# Design review of a nanobody against a TACK group peptidase

The target was a Peptidase A2 domain-containing protein from the TACK group.

Target sequence: MGLVYVDAVVKHGDKSVPVKLLVDSGAVYTVLRRDVWEYLGLKPMQEMEFVLADGTVIRRWVSEAVIELRGYGERHTPVVLGETEDENLLGTVTLEIFGLVLDPFRRELRPARMLMK

Starting nanobody, numbered sequentially along the chain: QWQLVESGGGLVQAGGSLRLSCTASGRSFSDYVMGWYRQTAGNEREWVAFIYPGGSTKYADSVKGRFTISRDNAKNTVYLQMNSLKPEDTAVYYCARFRVSLGLIGSLVYWGQGTPVTVSS

Backbone model:
């Protein structure tokens, strides 16, 4: 399955930053790189533990930001305050807040639908 | 309470064996990576083993050939068979649950309460 990126605008107060987010159904929280959240002035709220591919456990702070997805408006969502080596990821909590799912074949987000059968 | 519950720890002599169990509550157990970590006082948790949704496994070098991780999806349970135990295996053993992520830090981990293992010389 190919990687899917979406264009977003991350906002806090009167500041905003356009970003590309890698859609990642394995990520719980959306992750922002350090340069993004430092510019926005996001403040740490809660520290949480994460697992790296090699089994290492690391800690990152979680905060909250407004994210605008083109065509879907904007929502408040939890975000991980990433380091410079981290990626800008769109996580499942943010997708659920927007009511969206990934369509991997069309390489796009679409509204979640309940099957009527 | 819904969560991960470890059992099977205890006191064992060097060269002995123990089998740890971890039972998970909740849905979709078969979709998670399950794992074991261990921790001694004053140190950070050390990775021991993972078992993935498809059944593939990974082990830390310090336990390869001695420990075997397995899962029973019908019982929402993961096991750690520990053979040829050494005093340096003494630790509190924690069950862990997470999903595979595409990013470096996308895999939020959930922990059990821990089960103590003491290996006497």
């Amino acid at each position: 399955m190919g990687l899917v990126y979406v264009d977003a605008v991350v906002k806090h107060g009167d500041k905003s930053v356009p970003v590309k987010l890698l859609v990642d159904s394995g990520a719980v929280y959306t992750v922002l790189r350090r340069d993004v959240w430092e510019y926005l002035g996001l403040k740490p709220m809660q520290e949480m533990e994460f697992v790296l591919a090699d089994g290492t456990v690391i800690r990152r702070w979680v905060s909250e930001a407004v994210i605008e997805l083109r065509g879907y408006g904007e929502r408040h969502t939890p975000v991980v305050l990433g380091e410079t080596e981290d990626e800008n990821l769109l996580g499942t909590v943010t997708l659920e807040i927007f009511g969206l799912v990934l369509d991997p074949f069309r390489r796009e987000l679409r509204p979640a639908r309940m099957l009527m059968k | 309470q819904w969560q991960l519950v470890e059992s099977g720890g205890g006191l064992v002599q060097a060269g002995g064996s123990l089998r740890l169990s971890c039972t998970a509550s909740g849905r979709s157990f078969s979709d998670y990576v399950m794992g074991w970590y261990r921790q001694t006082a004053g140190n950070e948790r050390e990775w021991v083993a993972f078992i993935y949704p498809g059944g593939s496994t990974k082990y830390a070098d310090s336990v390869k050939g001695r420990f075997t991780i397995s899962r029973d999806n019908a019982k929402n349970t993961v096991y750690l068979q520990m053979n040829s135990l050494k005093p340096e295996d003494t630790a509190v053993y924690y069950c862990a649950r997470f999903r595979v992520s595409l990013g470096l830090i996308g895999s939020l981990v959930y922990w059990g309460q821990g089960t103590p293992v003491t290996v006497s010389s």

All structures and binding effects described here, however plausible, were computed rather than measured.

## The CDR3 loop, positions 100 to 106

When Gly106Val was introduced into the starting nanobody, the first baseline, predicted binding declined. Glycine had only grazed target Phe50, whereas valine lay against target Val51, Leu52 and Ala53 and made a backbone hydrogen bond with Val51. Binder Glu44 gained a salt bridge to target Arg59, but binder Ile105 lost target Val31, so the added bulk may have unsettled the loop.

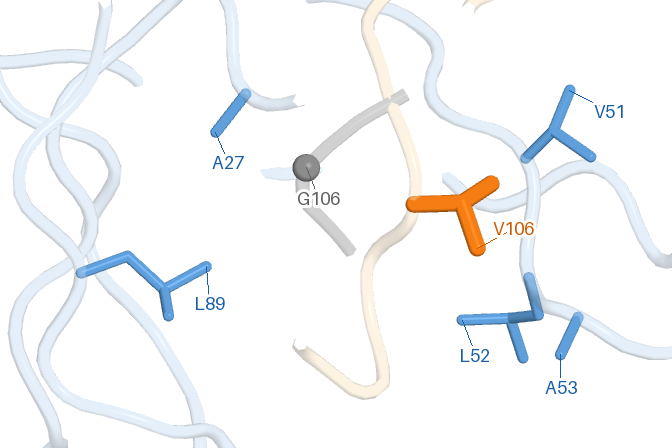
Gly106Val near target Val51, Leu52 and Ala53, with the old residue gray, the new one orange and target residues blue. Throughout, dashed lines are the polar contacts of just the one model drawn; only those that persist from model to model count as bonds in the text.

The predicted affinity of the variant combining Val100Ser, Ile105Val and Gly106Ile sank below the baseline. Binder Ile105 had rested against target Val31, Ile58, Arg60 and Asp86. The variant could not be placed reliably, so its contacts were unknown and no single change could be blamed.

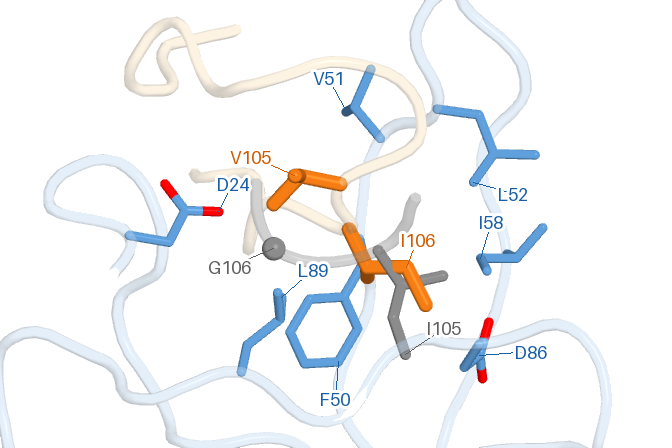
Ile105Val and Gly106Ile, laid onto the baseline pose, near target Phe50, Ile58 and Asp86.

In modelled binding, Val100Arg made the nanobody far inferior to the baseline. Valine had only brushed target Gly26, and the variant had no dependable pose, so the contacts did not explain the loss.

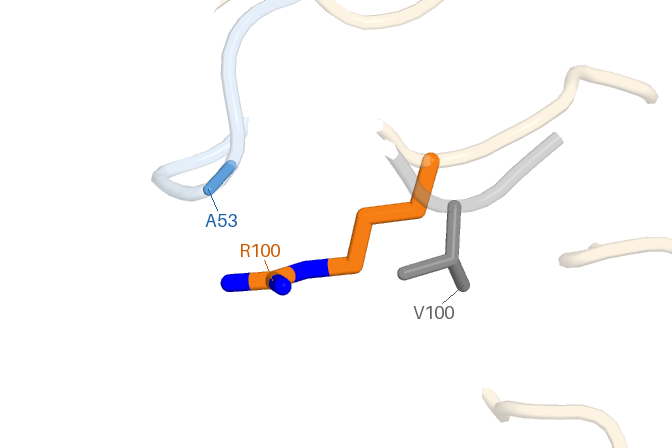
Val100Arg beside target Ala53.

With Ile105Gln, the complex was predicted to be more stable, and this variant became the baseline. Glutamine kept target Val31, traded packing against Ile58, Arg60 and Asp86 for Phe50, and hydrogen-bonded to Asp86 through its backbone. Binder Arg45 gained a salt bridge to target Glu49, while binder Gly103 lost its bond to target Asp24. A longer side chain without branching next to the backbone may have fitted this partly polar site better.

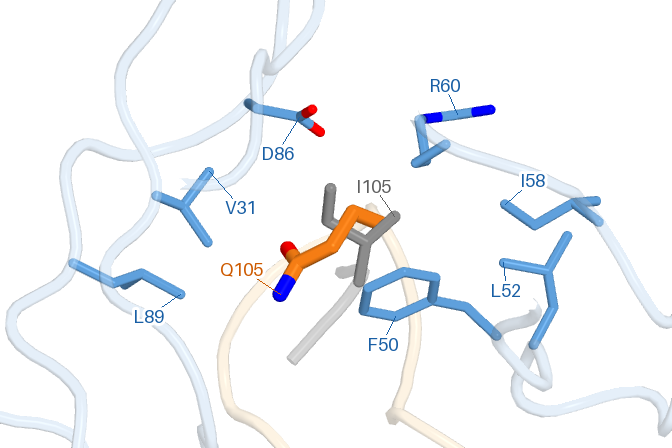
Ile105Gln among target Val31, Phe50, Ile58, Arg60 and Asp86.

Put simply, Leu104Trp was predicted to make the binder stick much less tightly. Leucine had leaned on target Glu85, whereas tryptophan lay against Asp86 and Glu87. Binder Gly103 regained its bond, but binder Arg99 lost target Gly26, Leu102 lost target Leu22, and Gln105 lost its bond to target Asp86. The bulky ring probably disturbed its neighbours.

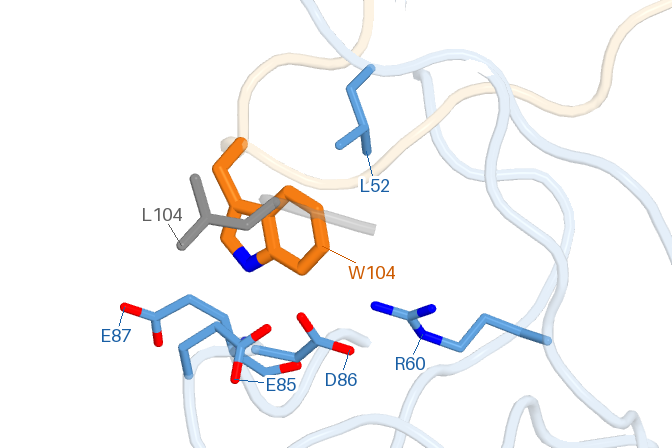
Leu104Trp beside target Glu85, Asp86 and Glu87.

The binder bearing Leu104Arg outperformed the baseline in the predictions and replaced it. Packing against target Glu85 gave way to faint contact with Leu52, Glu85 and Asp86, and binder Gln105 lost its bond to target Asp86. These contacts did not account for the gain, though a positive charge plausibly suited the acidic target loop from Glu85 to Glu87.

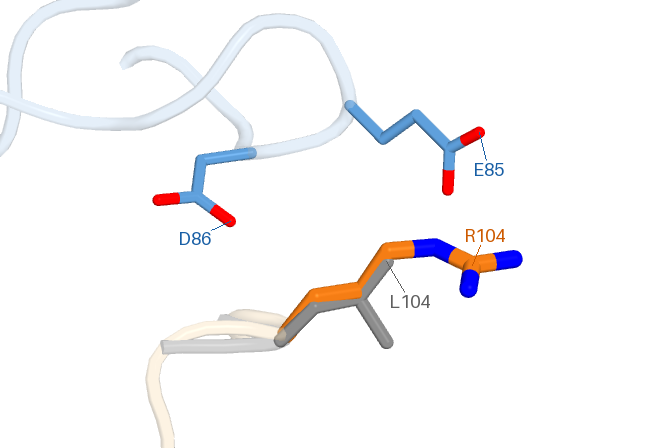
Leu104Arg beside target Glu85 and Asp86.

## CDR2 and the flanks of CDR3

When Lys58Ser was introduced into the baseline, now carrying Arg104 and Gln105, predicted binding fell sharply. Lysine had hydrogen-bonded to the backbone of target Ala53, whereas serine bonded to target Glu64 with the nanobody docked differently. The lysine's reach may have helped to orient this design.

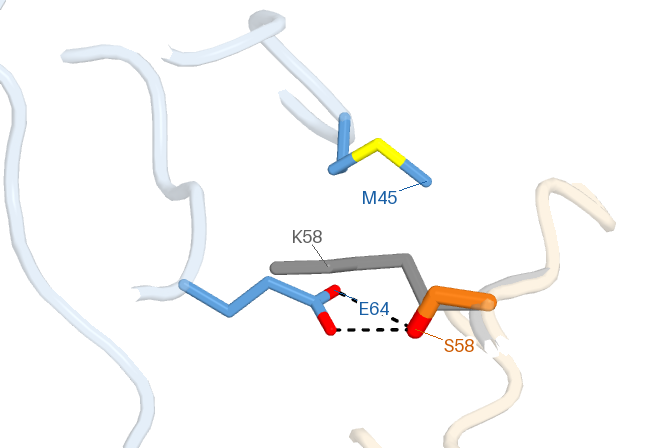
Lys58Ser near target Met45 and Glu64, with the old binder laid onto the new pose.

The computed affinity of the Tyr52Phe, Phe98Lys and Val109Leu variant dropped far below the baseline. Binder Tyr52 had scarcely reached target Ala53, but Phe98 and Val109 had both covered target Val51. No trustworthy pose emerged. A charged lysine may have been costly on that hydrophobic surface, although its effect was not isolated.

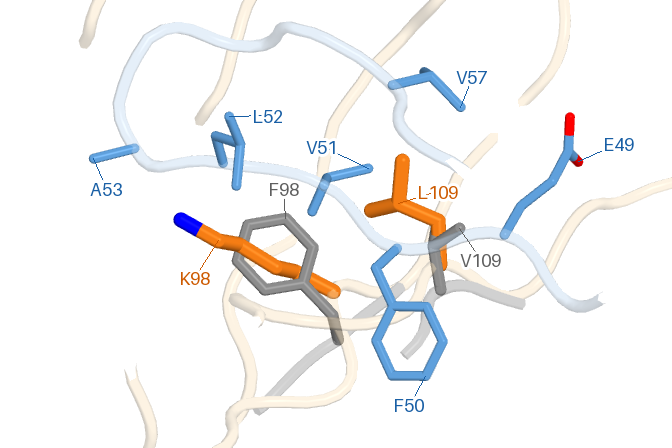
Val109Leu and Phe98Lys, laid onto the baseline pose, near target Glu49, Phe50 and Val51.

For predicted binding, Val109Met left the nanobody far inferior to the baseline. Valine had paired backbone to backbone with target Glu49 and nestled against the strand from Glu49 to Val51. Methionine gave no reliable pose. It lacks valine's beta branch, which favors an extended backbone and may have supported that pairing.

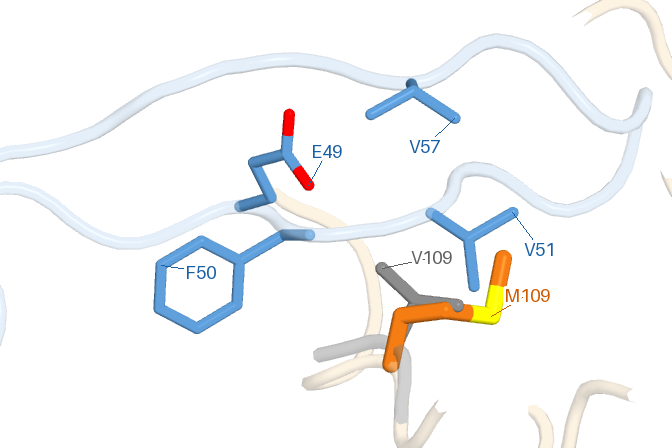
Val109Met beside target Glu49, Phe50, Val51 and Val57.

## CDR3 between the target's loops and strands

Once the binder acquired Val100Arg, Leu102Gly and Gly106Ser, the complex was expected to be much less stable. Glycine removed the side chain that had rested on target Leu22 and Asp24, and the new binding geometry was uncertain. Val100Arg had been very damaging alone, so this variant said little about the other two changes.

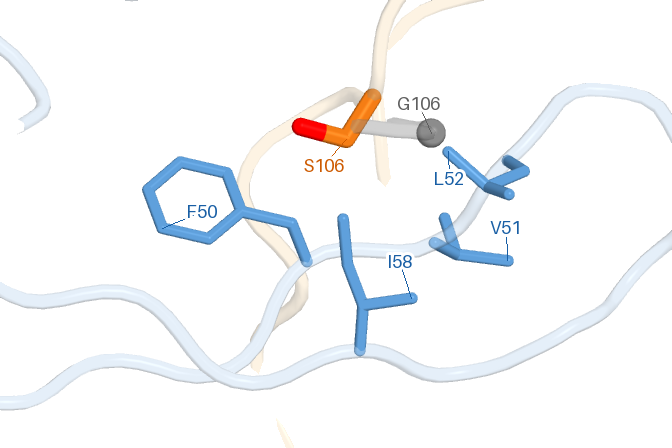
Gly106Ser near target Phe50, Val51, Leu52 and Ile58.

Together, Val100Lys, Gln105Leu and Leu108Pro greatly loosened the binder's predicted hold. In a different pose, Lys100 made backbone bonds with target Glu85 and Glu87, while position 105 left target Val31 and Phe50 for glancing contact with Leu3 and Leu22. Binder Leu108 had covered target Val28, Tyr29, Met48 and Phe50, but proline found no lasting partner. It may have distorted the strand-pairing segment, though the changes were not separated.

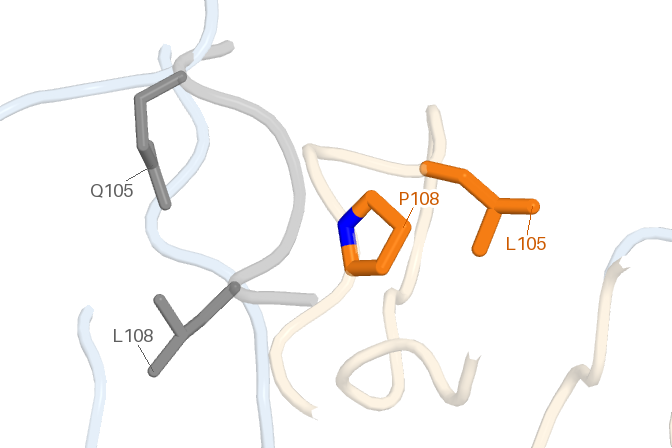
Gln105Leu and Leu108Pro, with the old binder laid onto the new pose.

The binder bearing Phe98Trp, Gln105Leu and Val109Ile was predicted to outperform the baseline, and all three changes were carried forward. Trp98 stayed on target Val51. Leu105 gave up target Val31, kept Phe50 and added Ile58, Arg60 and Asp86. Ile109 preserved valine's contacts and also reached target Val57.

Elsewhere, binder Gly103 bonded to target Asp24 again, and binder Arg104 settled against target Leu52, close to the like-charged target Arg60. Binder Tyr37 lost its packing against target Gly55, Arg45 its salt bridge and Lys58 its hydrogen bond. Fuller hydrophobic packing probably outweighed these costs, but no single change could be credited.

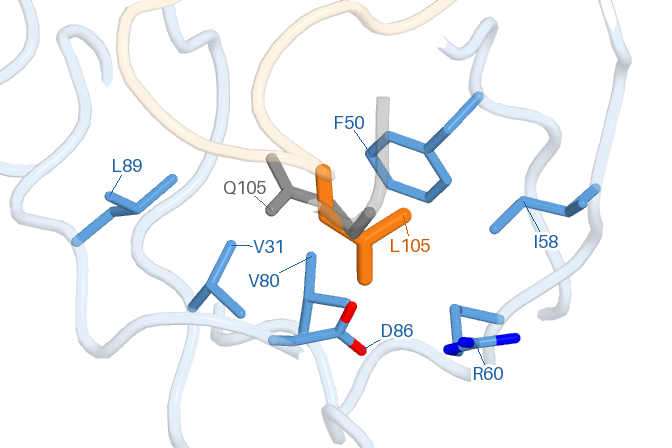
Gln105Leu among target Val31, Phe50, Ile58, Arg60 and Asp86.

## Around target Asp24 and Val51

When Ser101Gln entered this new baseline, modelled binding declined steeply. Serine had hydrogen-bonded to target Asp24. Glutamine instead lay against target Gly26 and bonded to the Val51 backbone, while binder Leu102 lost target Leu22. The short hydroxyl side chain apparently met the aspartate in a way the longer amide could not.

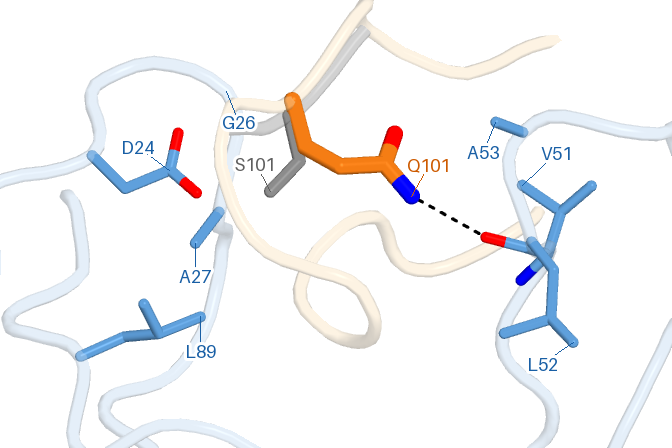
Ser101Gln near target Asp24, Gly26 and Val51.

The expected affinity of the Ser101Gly, Leu105Ser and Tyr110Phe variant fell below the baseline. Gly101 gave up the bond to target Asp24, Ser105 packed against only target Val31 and Asp86, and Phe110 lost tyrosine's marginal contact with target Val28. Binder Arg104 also stopped packing against target Leu52 and Glu85 and moved away from Arg60. Either the missing hydrogen bond or the thinner packing could have contributed.

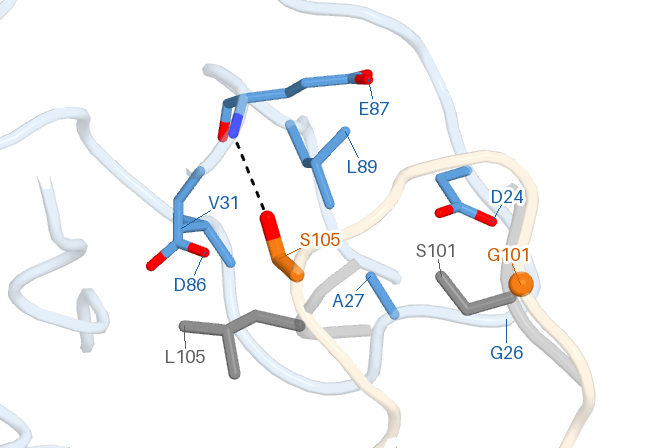
Leu105Ser and Ser101Gly near target Asp24, Gly26, Val31 and Asp86.

In terms of computed binding, Ser107Thr made the nanobody far inferior to the baseline. Both residues paired with the backbone of target Val51, and threonine added packing against it. The contacts offered no explanation, though the extra methyl group might have crowded a close fit.

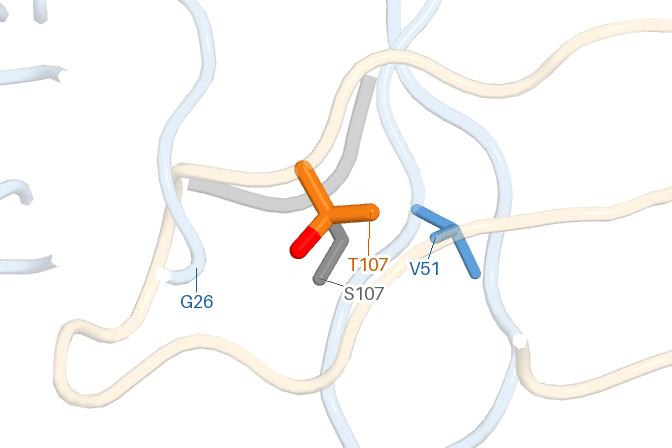
Ser107Thr beside target Gly26 and Val51.

With Ser101Arg, Gly106Met and Leu108Asn, the modelled complex became much less stable. In a shifted pose, Arg101 formed a salt bridge with target Asp24. Met106 lost glycine's backbone bond to target Val28 and took up target Phe50, Ile58, Arg60 and Asp86, the baseline partners of binder Leu105. Asn108 lost target Met48, and binder Leu102 lost target Leu22 and its bond to Asp24. The new contacts seemed to come at the expense of the loop's original fit.

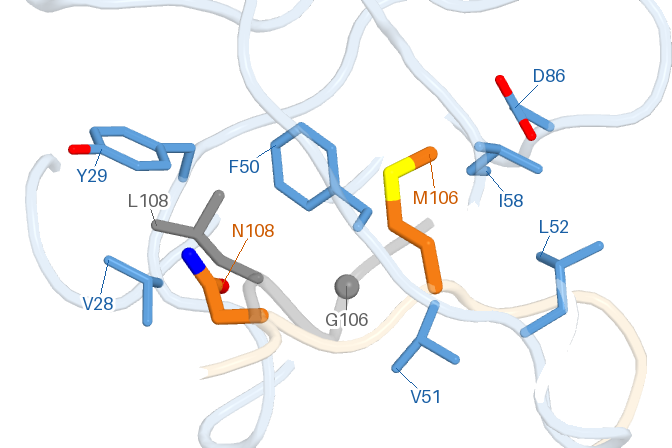
Gly106Met and Leu108Asn near target Val28, Phe50, Ile58 and Asp86.

## The target's acidic loop, Glu85 to Glu87

Arg104Leu was predicted to make the binder stick far less tightly. In this baseline, arginine had formed salt bridges with target Glu85 and Asp86 and a backbone hydrogen bond to Glu87. Leucine merely skimmed those residues, and binder Gly106 lost its bond to target Val28. This supported the inference that complementary charge mattered here, despite the nearby target Arg60.

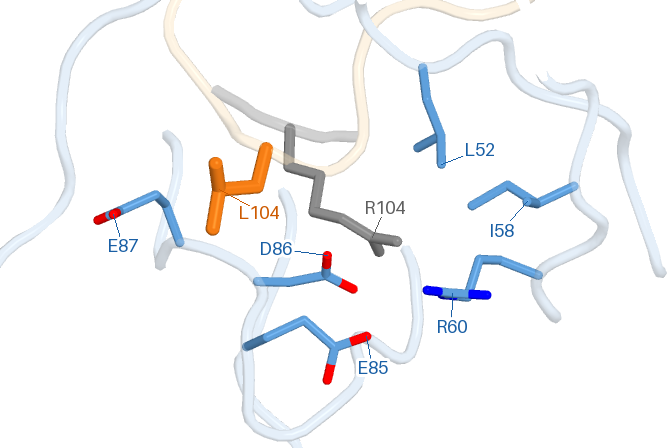
Arg104Leu near target Arg60, Glu85, Asp86 and Glu87.

The binder bearing Leu102Arg, Arg104Pro and Ile109Val greatly underperformed the baseline in the predictions. The changes replaced the side chains that had met target Leu22, the acidic loop and Val57, respectively. With no credible pose, the loss could not be divided among them.

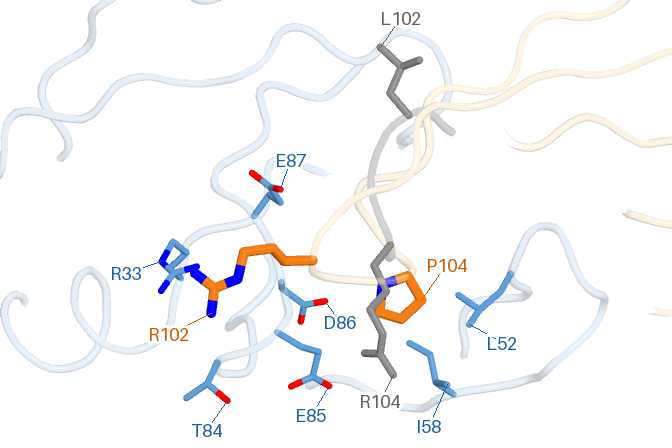
Arg104Pro and Leu102Arg near target Leu52, Glu85, Asp86 and Glu87.

When Trp98Phe, Leu102Arg and Arg104Pro were introduced into the baseline, predicted binding dropped heavily. Phe98 kept target Val51, but Arg102 only grazed target Asp24, despite their opposite charges, and Pro104 retained just a trace of contact with target Leu52. Binder Glu44 gained a salt bridge to target Arg59, which apparently could not offset the lost CDR3 contacts.

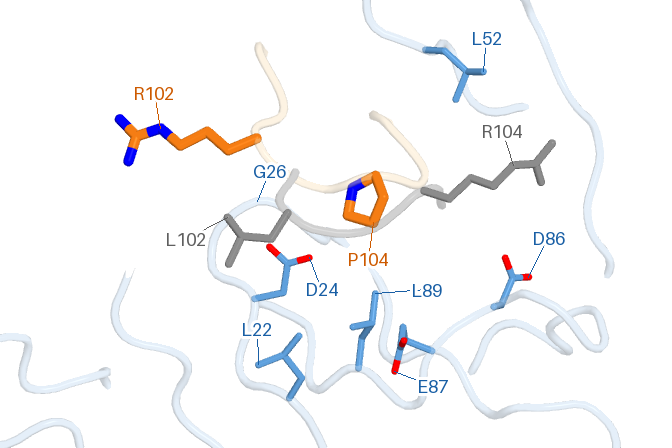
Arg104Pro and Leu102Arg near target Leu22, Asp24, Leu52 and Asp86.

## The whole interface

The best design overall carried Phe98Trp, Leu104Arg, Ile105Leu and Val109Ile relative to the start. It was predicted to bind far better than the starting nanobody, with a confidently modelled interface.

Final sequence: QWQLVESGGGLVQAGGSLRLSCTASGRSFSDYVMGWYRQTAGNEREWVAFIYPGGSTKYADSVKGRFTISRDNAKNTVYLQMNSLKPEDTAVYYCARWRVSLGRLGSLIYWGQGTPVTVSS

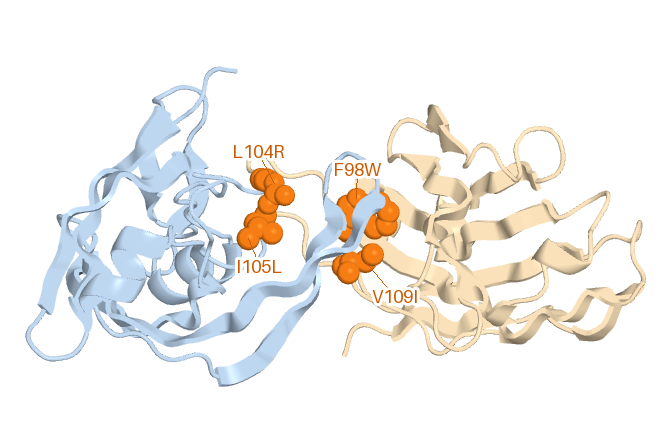
The whole final complex, with the target pale blue, the binder pale orange and side chains that differ from the start as orange spheres.

The predictions favored an interface carried by CDR3, with binder Tyr37, Phe50 and Trp111 lending support around target Glu49, Gly55 and Val57. Target Asp24 was best served by a small hydroxyl side chain at binder 101 and backbone bonds from Leu102 and Gly103, with the leucine also covering target Leu22. The acidic loop preferred arginine at binder 104. At 105, glutamine beat isoleucine, and leucine served in the best design, although it was never tested alone.

Along the target strand from Met48 to Val51, the predictions favored backbone pairing through binder Ser107 and a beta-branched hydrophobic residue at 109, together with leucine at 108 and an aromatic ring at 98. They argued against extra bulk at 101, 106 and 107, serine at 58, arginine at 100, leucine or tryptophan at 104, and methionine at 109. Added contacts were a poor guide on their own, since several variants gained them and still lost predicted affinity.